Engineer: The target is inosine/xanthosine triphosphatase from Aliivibrio fischeri: MKVIIASQNPAKIAAVESAFNLAFPNDTFSFEGVSVKSGVPDQPMSCEETKQGAMNRINNAKIKLPNCDYYVGLEAGIEGNSTFAWMIIDNGLTVGESRSSSLPLPPQVIDEVKKGKELGDVMDEQFNTDNIKQKGGAIGLLTNNLLTRTSVYQQALILALIPFLHPTRF

The starting design is a 78-residue minibinder: SARARRQAVRRAIRRVERRIQQVYAAAGADGDDDDDDDDSGSGNGNLTRADYRALARLYSRLNRLEEILRRLLRAALQ

Computed backbone of the complex, before any changes:
């Protein structure tokens, strides 16, 4: 079965691979990330805007690579003073959805994001990191690596897989 | 017929998809820019506020059509 991730971000791809292989250990999957647009501003600033971004990525992935078995959209965003991500999985018959755990942002970080700066750039600037959005992200940095973006996203993706683990109930 | 209904929905989906691509092309954002980072990214070209509103309406319609198609496909399997 072929799984399309609507992103080329390595952490997102790794989380999807892990979630699918854990949830379906007796199935064989291939995984492919694709570069697509979110159709929302670069820094989503609400739960609904973030979810729309994840859904748009799936729709654009279907246009780019049609007729695959699964499409997975992941979009990070801001809600209030916290960051989180939407996880959406679509196999053409069923849609599964879940949010990642949210994490609080320092006031100096959220103040800059609300001015229109992107979270990854603000984190790099204030914590003196290099391209953190392609690595552990805010999750790893703010937890002192007690959690990883991949592990947090894996949990949320497994939750989004629930309708596919119990297809007769959903 | 159920097959005819599914085909009509698929045609409507393709029409909305073309309109979405037209919005990106008119704004110069039809390239393979990647803005899919968890913490955000750039790549939307010169999309205006009006363009984002138009995209929001088009994607909302697309999501409704996809939901209809999923329901029709599930009914065909039962």
């Amino acid at each position: 079965m072929k799984v399309i991730i609507a992103s080329q971000n390595p952490a997102k791809i790794a989380a999807v691979e892990s979630a699918f292989n854990l949830a379906f250990p007796n199935d064989t999957f291939s995984f492919e990330g694709v570069s697509v647009k979110s159709g929302v501003p670069d820094q989503p600033m609400s739960c609904e805007e973030t979810k729309q971004g994840a859904m748009n990525r799936i729709n654009n992935a279907k246009i780019k690579l049609p007729n695959c078995d699964y499409y997975v959209g992941l979009e990070a965003g801001i809600e209030g003073n916290s960051t989180f991500a939407w996880m959406i999985i679509d196999n053409g018959l069923t849609v599964g959805e879940s949010r990642s755990s949210s994490l609080p942002l320092p006031p100096q970080v959220i103040d800059e994001v609300k001015k229109g700066k992107e979270l990854g750039d603000v984190m790099d600037e204030q914590f003196n990191t290099d391209n953190i959005k392609q690595k552990g992200g805010a999750i790893g940095l703010l937890t002192n690596n007690l959690l990883t973006r991949t592990s947090v996203y894996q949990q949320a993706l497994i939750l989004a897989l629930i309708p596919f683990l119990h297809p007769t109930r959903f | 017929s159920a097959r005819a209904r599914r085909q009509a929905v698929r045609r409507a989906i393709r029409r909305v998809e073309r309109r979405i691509q037209q919005v990106y092309a008119a704004a110069g954002a039809d390239g393979d820019d990647d803005d899919d980072d968890d913490d955000s990214g750039s790549g939307n070209g010169n999309l205006t506020r009006a363009d984002y509103r138009a995209l929001a309406r088009l994607y909302s319609r697309l999501n409704r059509l996809e939901e209809i198609l999923r329901r029709l496909l599930r009914a065909a399997l039962q």

Where does it sit?

Analyst: Its two helices meet the target helix around Asn59 and Ile63, and the second reaches the target loop at Leu93. The aspartate-rich loop between them lies among the target's Lys37, Arg57, Lys133 and Arg149. Every structure and binding outcome here comes from computation, not measurement.

Engineer: What happens with serine 42 to valine plus arginine 70 to lysine in the binder?

Analyst: That design ranks lower than the start, which remains the incumbent. Val42 only grazes target Asp42. Lys70 keeps the salt bridge to target Asp90 but loses Thr94, and binder Asp32 loses its bridge to target Lys64. Either replacement could be responsible.

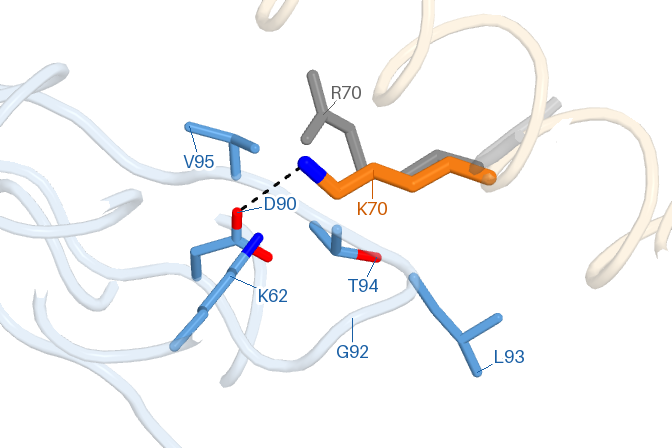
Arginine 70 to lysine, old side chain gray and new orange, with target Lys62, Asp90 and Gly92 to Val95 in blue. Throughout, dashed lines are the polar contacts of just the one model drawn; the text counts only contacts that most of the models share.

Engineer: And serine 42 to glycine?

Analyst: It is predicted to be tolerated. Neither loop residue holds a steady contact with the target, so the hydroxyl seems dispensable. The incumbent stays.

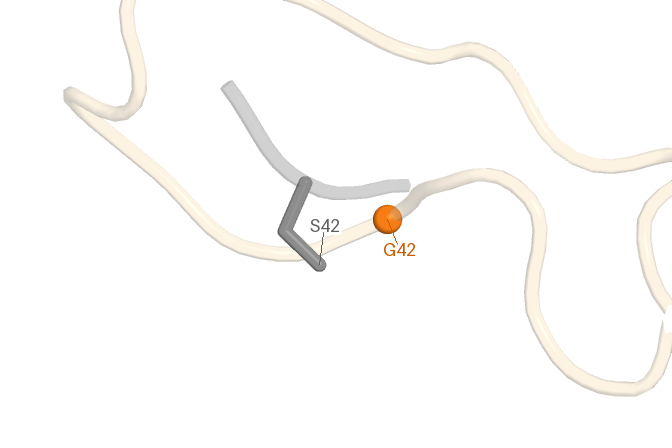
Serine 42 to glycine, with the old binder overlaid on the new pose.

Engineer: What about tyrosine 24 to glutamine with aspartate 37 to histidine?

Analyst: The pair is a predicted loss and is dropped. Tyr24, on the first helix, rests against target Lys37, while binder Asp37 hydrogen-bonds to target Asn9 and touches Lys133. The new design has no reliable pose, leaving the cause open.

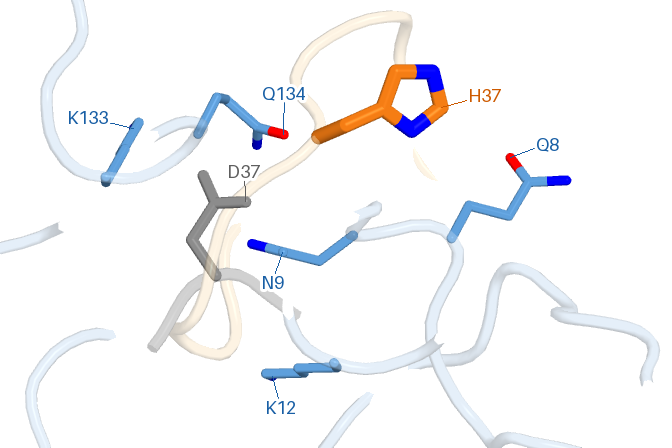
Aspartate 37 to histidine, overlaid on the earlier pose near target Asn9, Lys12 and Lys133.

Engineer: How does arginine 70 to glycine fare?

Analyst: It is predicted to be severely damaging. Arg70, on the second helix, pairs with target Asp90 and lies along Gly92 to Val95. The variant cannot be placed confidently, but glycine offers neither charge nor side-chain packing and may also loosen the helix. Arginine stays.

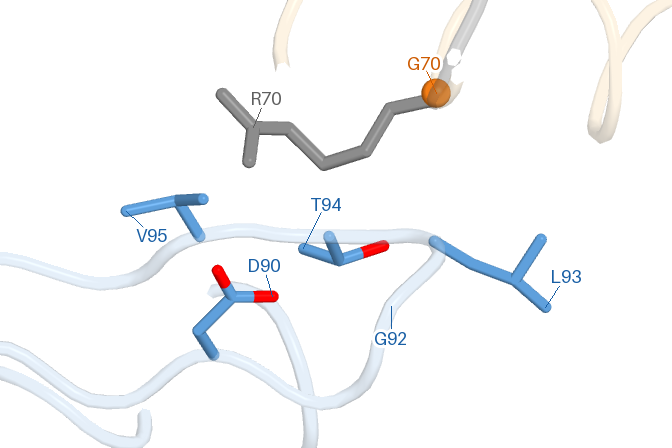
Arginine 70 to glycine, overlaid on the earlier pose beside target Asp90 and Gly92 to Val95.

Engineer: And tyrosine 59 to asparagine?

Analyst: This is predicted to improve binding and becomes the incumbent. On the second helix, tyrosine lies against target Asn56, Asn59 and Asn60, hydrogen-bonding to the last. The binder's new asparagine bonds to target Asn56 and Asn59, while binder Tyr24 takes up Asn60. A compact amide that both donates and accepts hydrogen bonds plausibly suits this asparagine-rich patch.

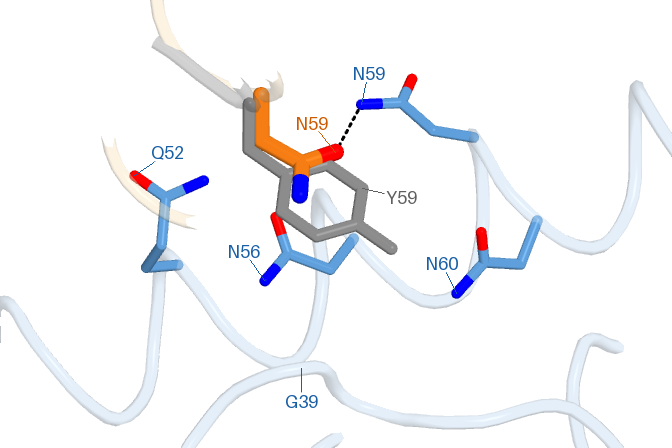
Tyrosine 59 to asparagine, facing target Asn56, Asn59 and Asn60.

Engineer: What does leucine 55 to asparagine do?

Analyst: It brings a large predicted loss and is discarded. Leu55 only brushes target Gly39, and the variant has no dependable pose, so contacts don't explain this. Leucine may support the binder's own fold.

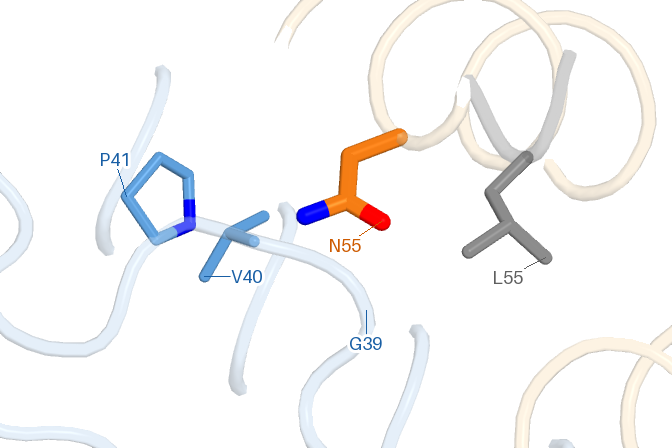
Leucine 55 to asparagine, overlaid on the earlier pose near target Gly39, Val40 and Pro41.

Engineer: Aspartate 37 to glutamine?

Analyst: It ranks level with the incumbent and isn't kept. Asp37 has no steady partner in the incumbent, whereas Gln37 makes backbone hydrogen bonds to target Asn9 and Gln134. Extra contacts from a probably flexible loop need not mean a gain.

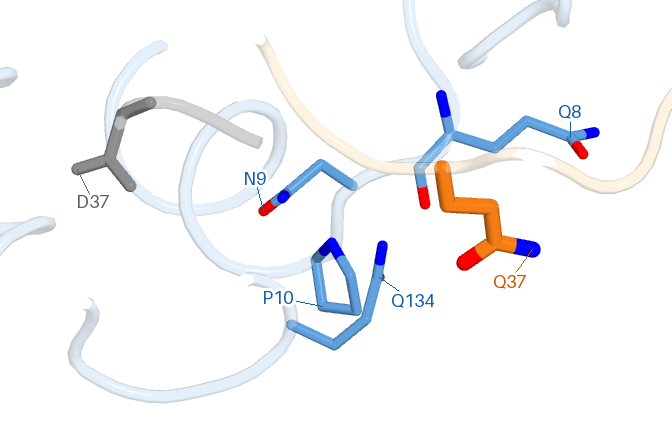
Aspartate 37 to glutamine near target Asn9 and Gln134, with the old binder overlaid on the new pose.

Engineer: How about asparagine 59 to leucine with arginine 74 to proline?

Analyst: That design is predicted to bind far worse, with no trustworthy pose. Leucine cannot reproduce the side-chain hydrogen bonds to target Asn56 and Asn59. Proline cannot replace arginine's bond to the target Leu93 backbone and may distort the helix. Their effects can't be separated, and neither is kept.

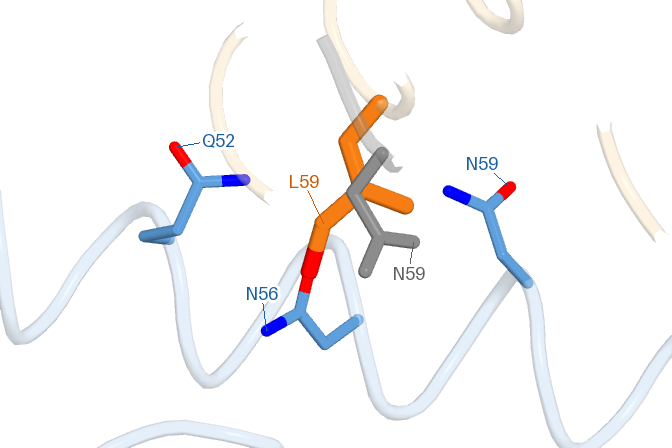
Asparagine 59 to leucine, beside target Gln52, Asn56 and Asn59.

Engineer: And asparagine 44 to lysine?

Analyst: It is predicted to impair binding, so asparagine stays. This loop residue hydrogen-bonds to the target's Val40 backbone and Asp42. Lysine gains a salt bridge to Asp42 but gives up the backbone bond, and binder Tyr24 and Asn59 also lose hydrogen bonds. The amide's fit seems to matter more than charge pairing.

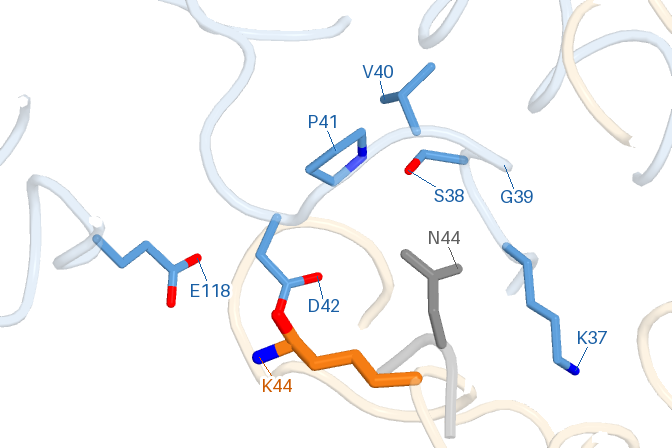
Asparagine 44 to lysine, along target Lys37 to Asp42.

Engineer: What about aspartate 39 to glycine plus leucine 73 to lysine?

Analyst: Together they are predicted to be tolerated, leaving the incumbent unchanged. Glycine gives up the loop's packing against target Leu119, Gly120 and Lys133, making only glancing contact. Lysine rests on target Leu93 as leucine does, probably through its hydrocarbon stem.

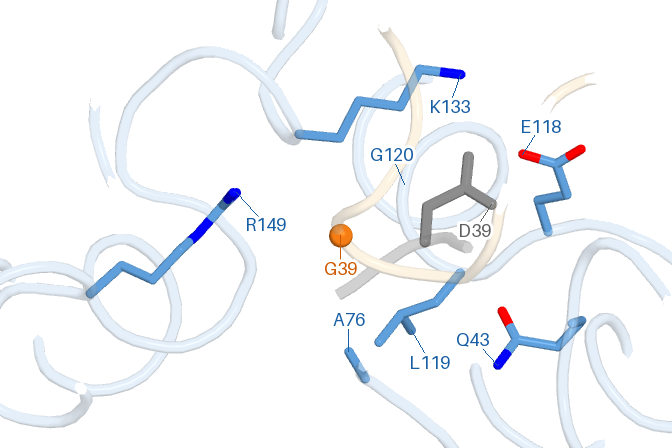
Aspartate 39 to glycine, near target Ala76, Leu119, Gly120 and Lys133.

Engineer: Aspartate 36 to tyrosine with arginine 74 to glutamine?

Analyst: That design ranks far lower and is dropped. Asp36 skims target Asn9, Lys12 and Gln134, while tyrosine settles against Gln134. Glutamine preserves the bond to the target Leu93 backbone. These contacts don't account for so large a fall.

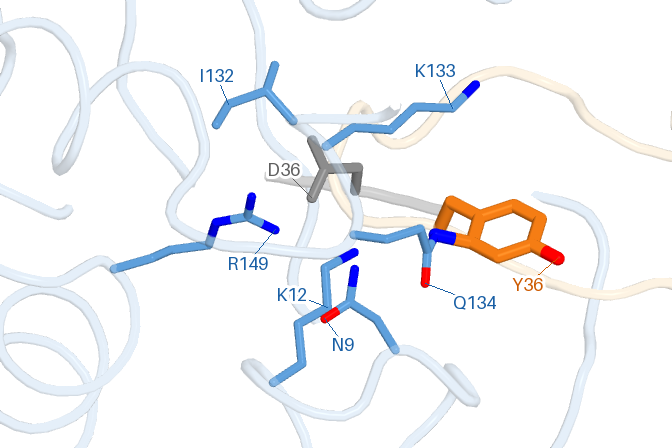
Aspartate 36 to tyrosine, near target Asn9, Lys12 and Gln134.

Engineer: How does serine 42 to glycine fare with tyrosine 52 to phenylalanine?

Analyst: The combination is predicted to be advantageous, and both replacements carry forward. Position 42 touches the target only lightly before and after. On the second helix, either ring covers target Gly39, Val40 and Pro41. Glycine may let the loop settle, but it was neutral alone in the starting design, and the contacts show no clear cause.

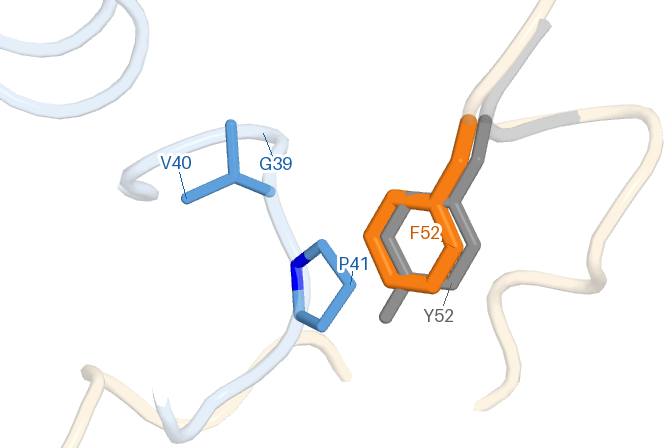
Tyrosine 52 to phenylalanine, against target Gly39, Val40 and Pro41.

Engineer: And glycine 31 to glutamate?

Analyst: Predicted binding is about the same, so glycine stays. Both loop residues merely graze target Lys37, and the added charge forms no salt bridge.

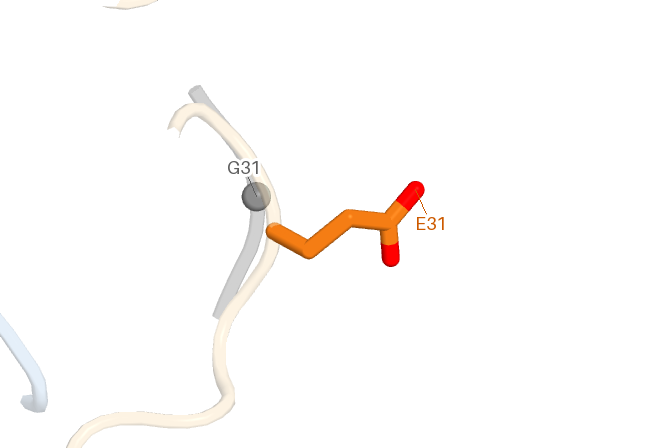
Glycine 31 to glutamate, with no target residue near enough to draw.

Engineer: What does glutamine 21 to valine do?

Analyst: It gives a predicted gain and a new incumbent. Both side chains reach from the first helix to target Ile63. Valine's nonpolar surface probably matches isoleucine better than a polar amide does.

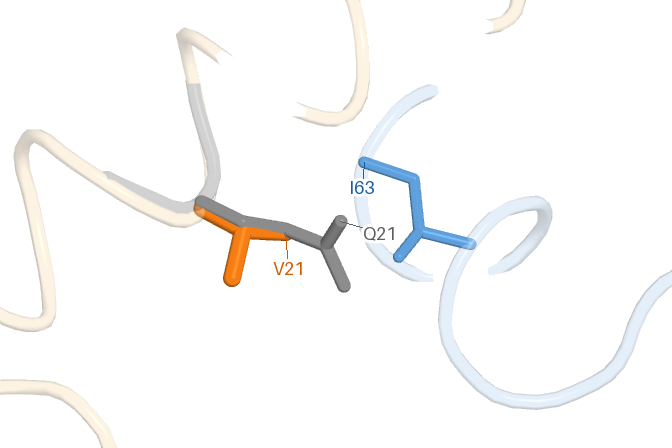
Glutamine 21 to valine, beside target Ile63.

Engineer: And glutamate 17 to isoleucine?

Analyst: That is predicted to bind worse and isn't kept. Both residues also meet target Ile63, but with isoleucine, binder Val21 loses its contact there. The branched side chain may compete with its neighbor one helical turn away.

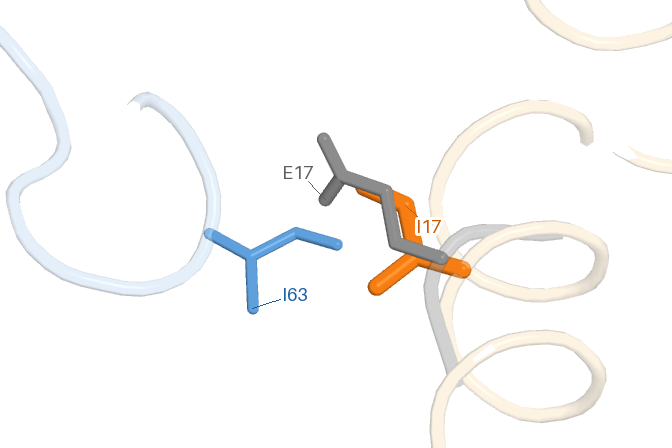
Glutamate 17 to isoleucine, beside target Ile63.

Engineer: What about arginine 70 to leucine with arginine 74 to isoleucine?

Analyst: The pair is predicted to be damaging, so both arginines stay. Leu70 retains only target Leu93, losing the Asp90 salt bridge and the wider packing. Ile74 loses the hydrogen bond to that leucine's backbone, and binder Leu73 loses its contact too. This patch appears to need reach and polar groups alongside hydrophobic surface.

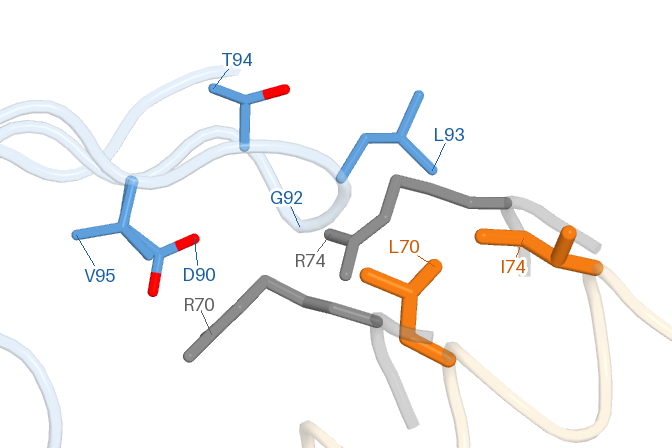
Arginine 70 to leucine and arginine 74 to isoleucine, by target Asp90 and Gly92 to Val95.

Engineer: And phenylalanine 52 to tyrosine?

Analyst: The reversal is predicted to be neutral, and the incumbent keeps phenylalanine. Packing against target Gly39, Val40 and Pro41 persists. Removing the hydroxyl therefore seems insufficient to explain the earlier paired gain.

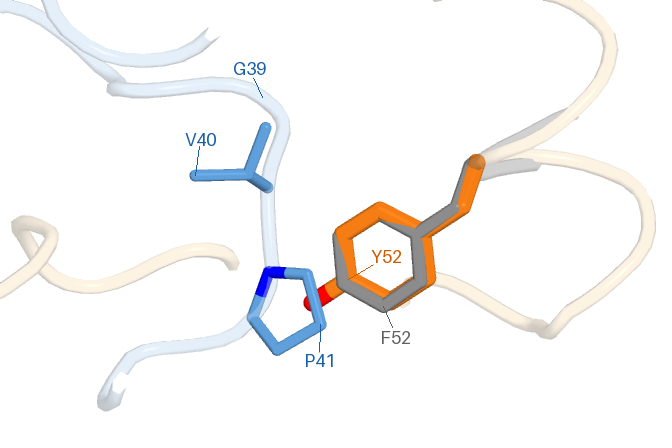
Phenylalanine 52 to tyrosine, against target Gly39, Val40 and Pro41.

Engineer: How about isoleucine 20 to asparagine with aspartate 38 to arginine?

Analyst: That is a large predicted loss, and neither is kept. Ile20 lightly touches target Asn60 and Ile63, and binder Asp38 skims target Asn9, Lys12 and Ala76. With the new pose uncertain, weakened helix packing and repulsion from the target's basic residues are only possibilities.

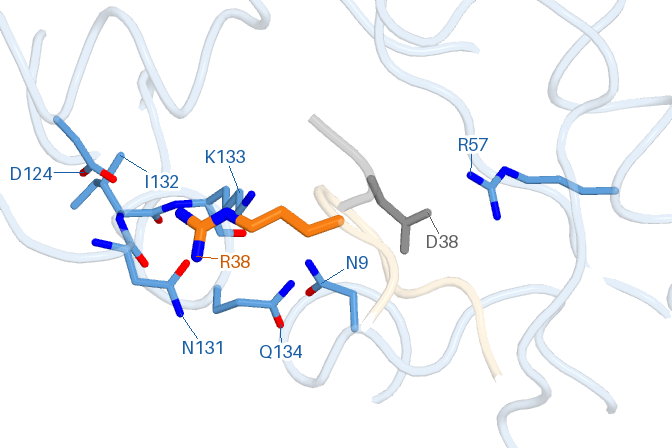
Aspartate 38 to arginine, overlaid on the earlier pose near target Asn9, Arg57 and Lys133.

Engineer: Which design comes out best?

Analyst: The one carrying Val21, Gly42, Phe52 and Asn59, which ranks far higher than the start and has a confidently predicted interface: SARARRQAVRRAIRRVERRIVQVYAAAGADGDDDDDDDDSGGGNGNLTRADFRALARLNSRLNRLEEILRRLLRAALQ

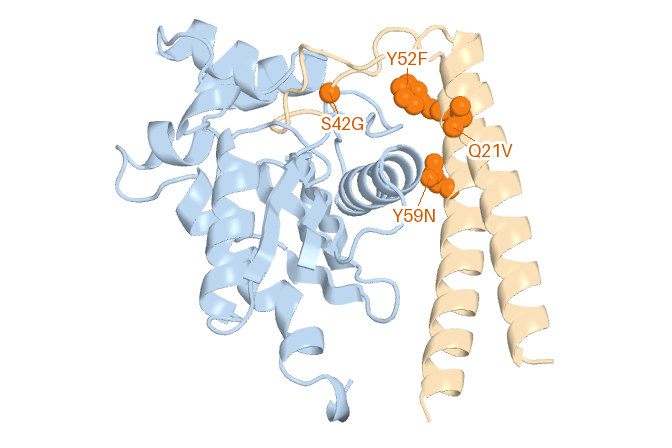
The final complex, target pale blue and binder pale orange, with side chains changed from the start as orange spheres.

Engineer: What does this target want from a binder?

Analyst: The predictions favor a small amide at binder position 59 against the target's asparagine patch, and a compact hydrophobic residue at 21 against target Ile63. They favor keeping asparagine at 44 and an aromatic ring at 52 for the target loop around Val40, with either phenylalanine or tyrosine serving. Arginine at 70 supplies both charge and packing around target Asp90 and Leu93. Binder Arg74 looks worth retaining, though it is never changed alone, and the acidic loop accepts some replacements without benefit.

They disfavor glycine at 70, lysine at 44, isoleucine at 17 and asparagine at 55, where even a leucine with little target contact appears to matter.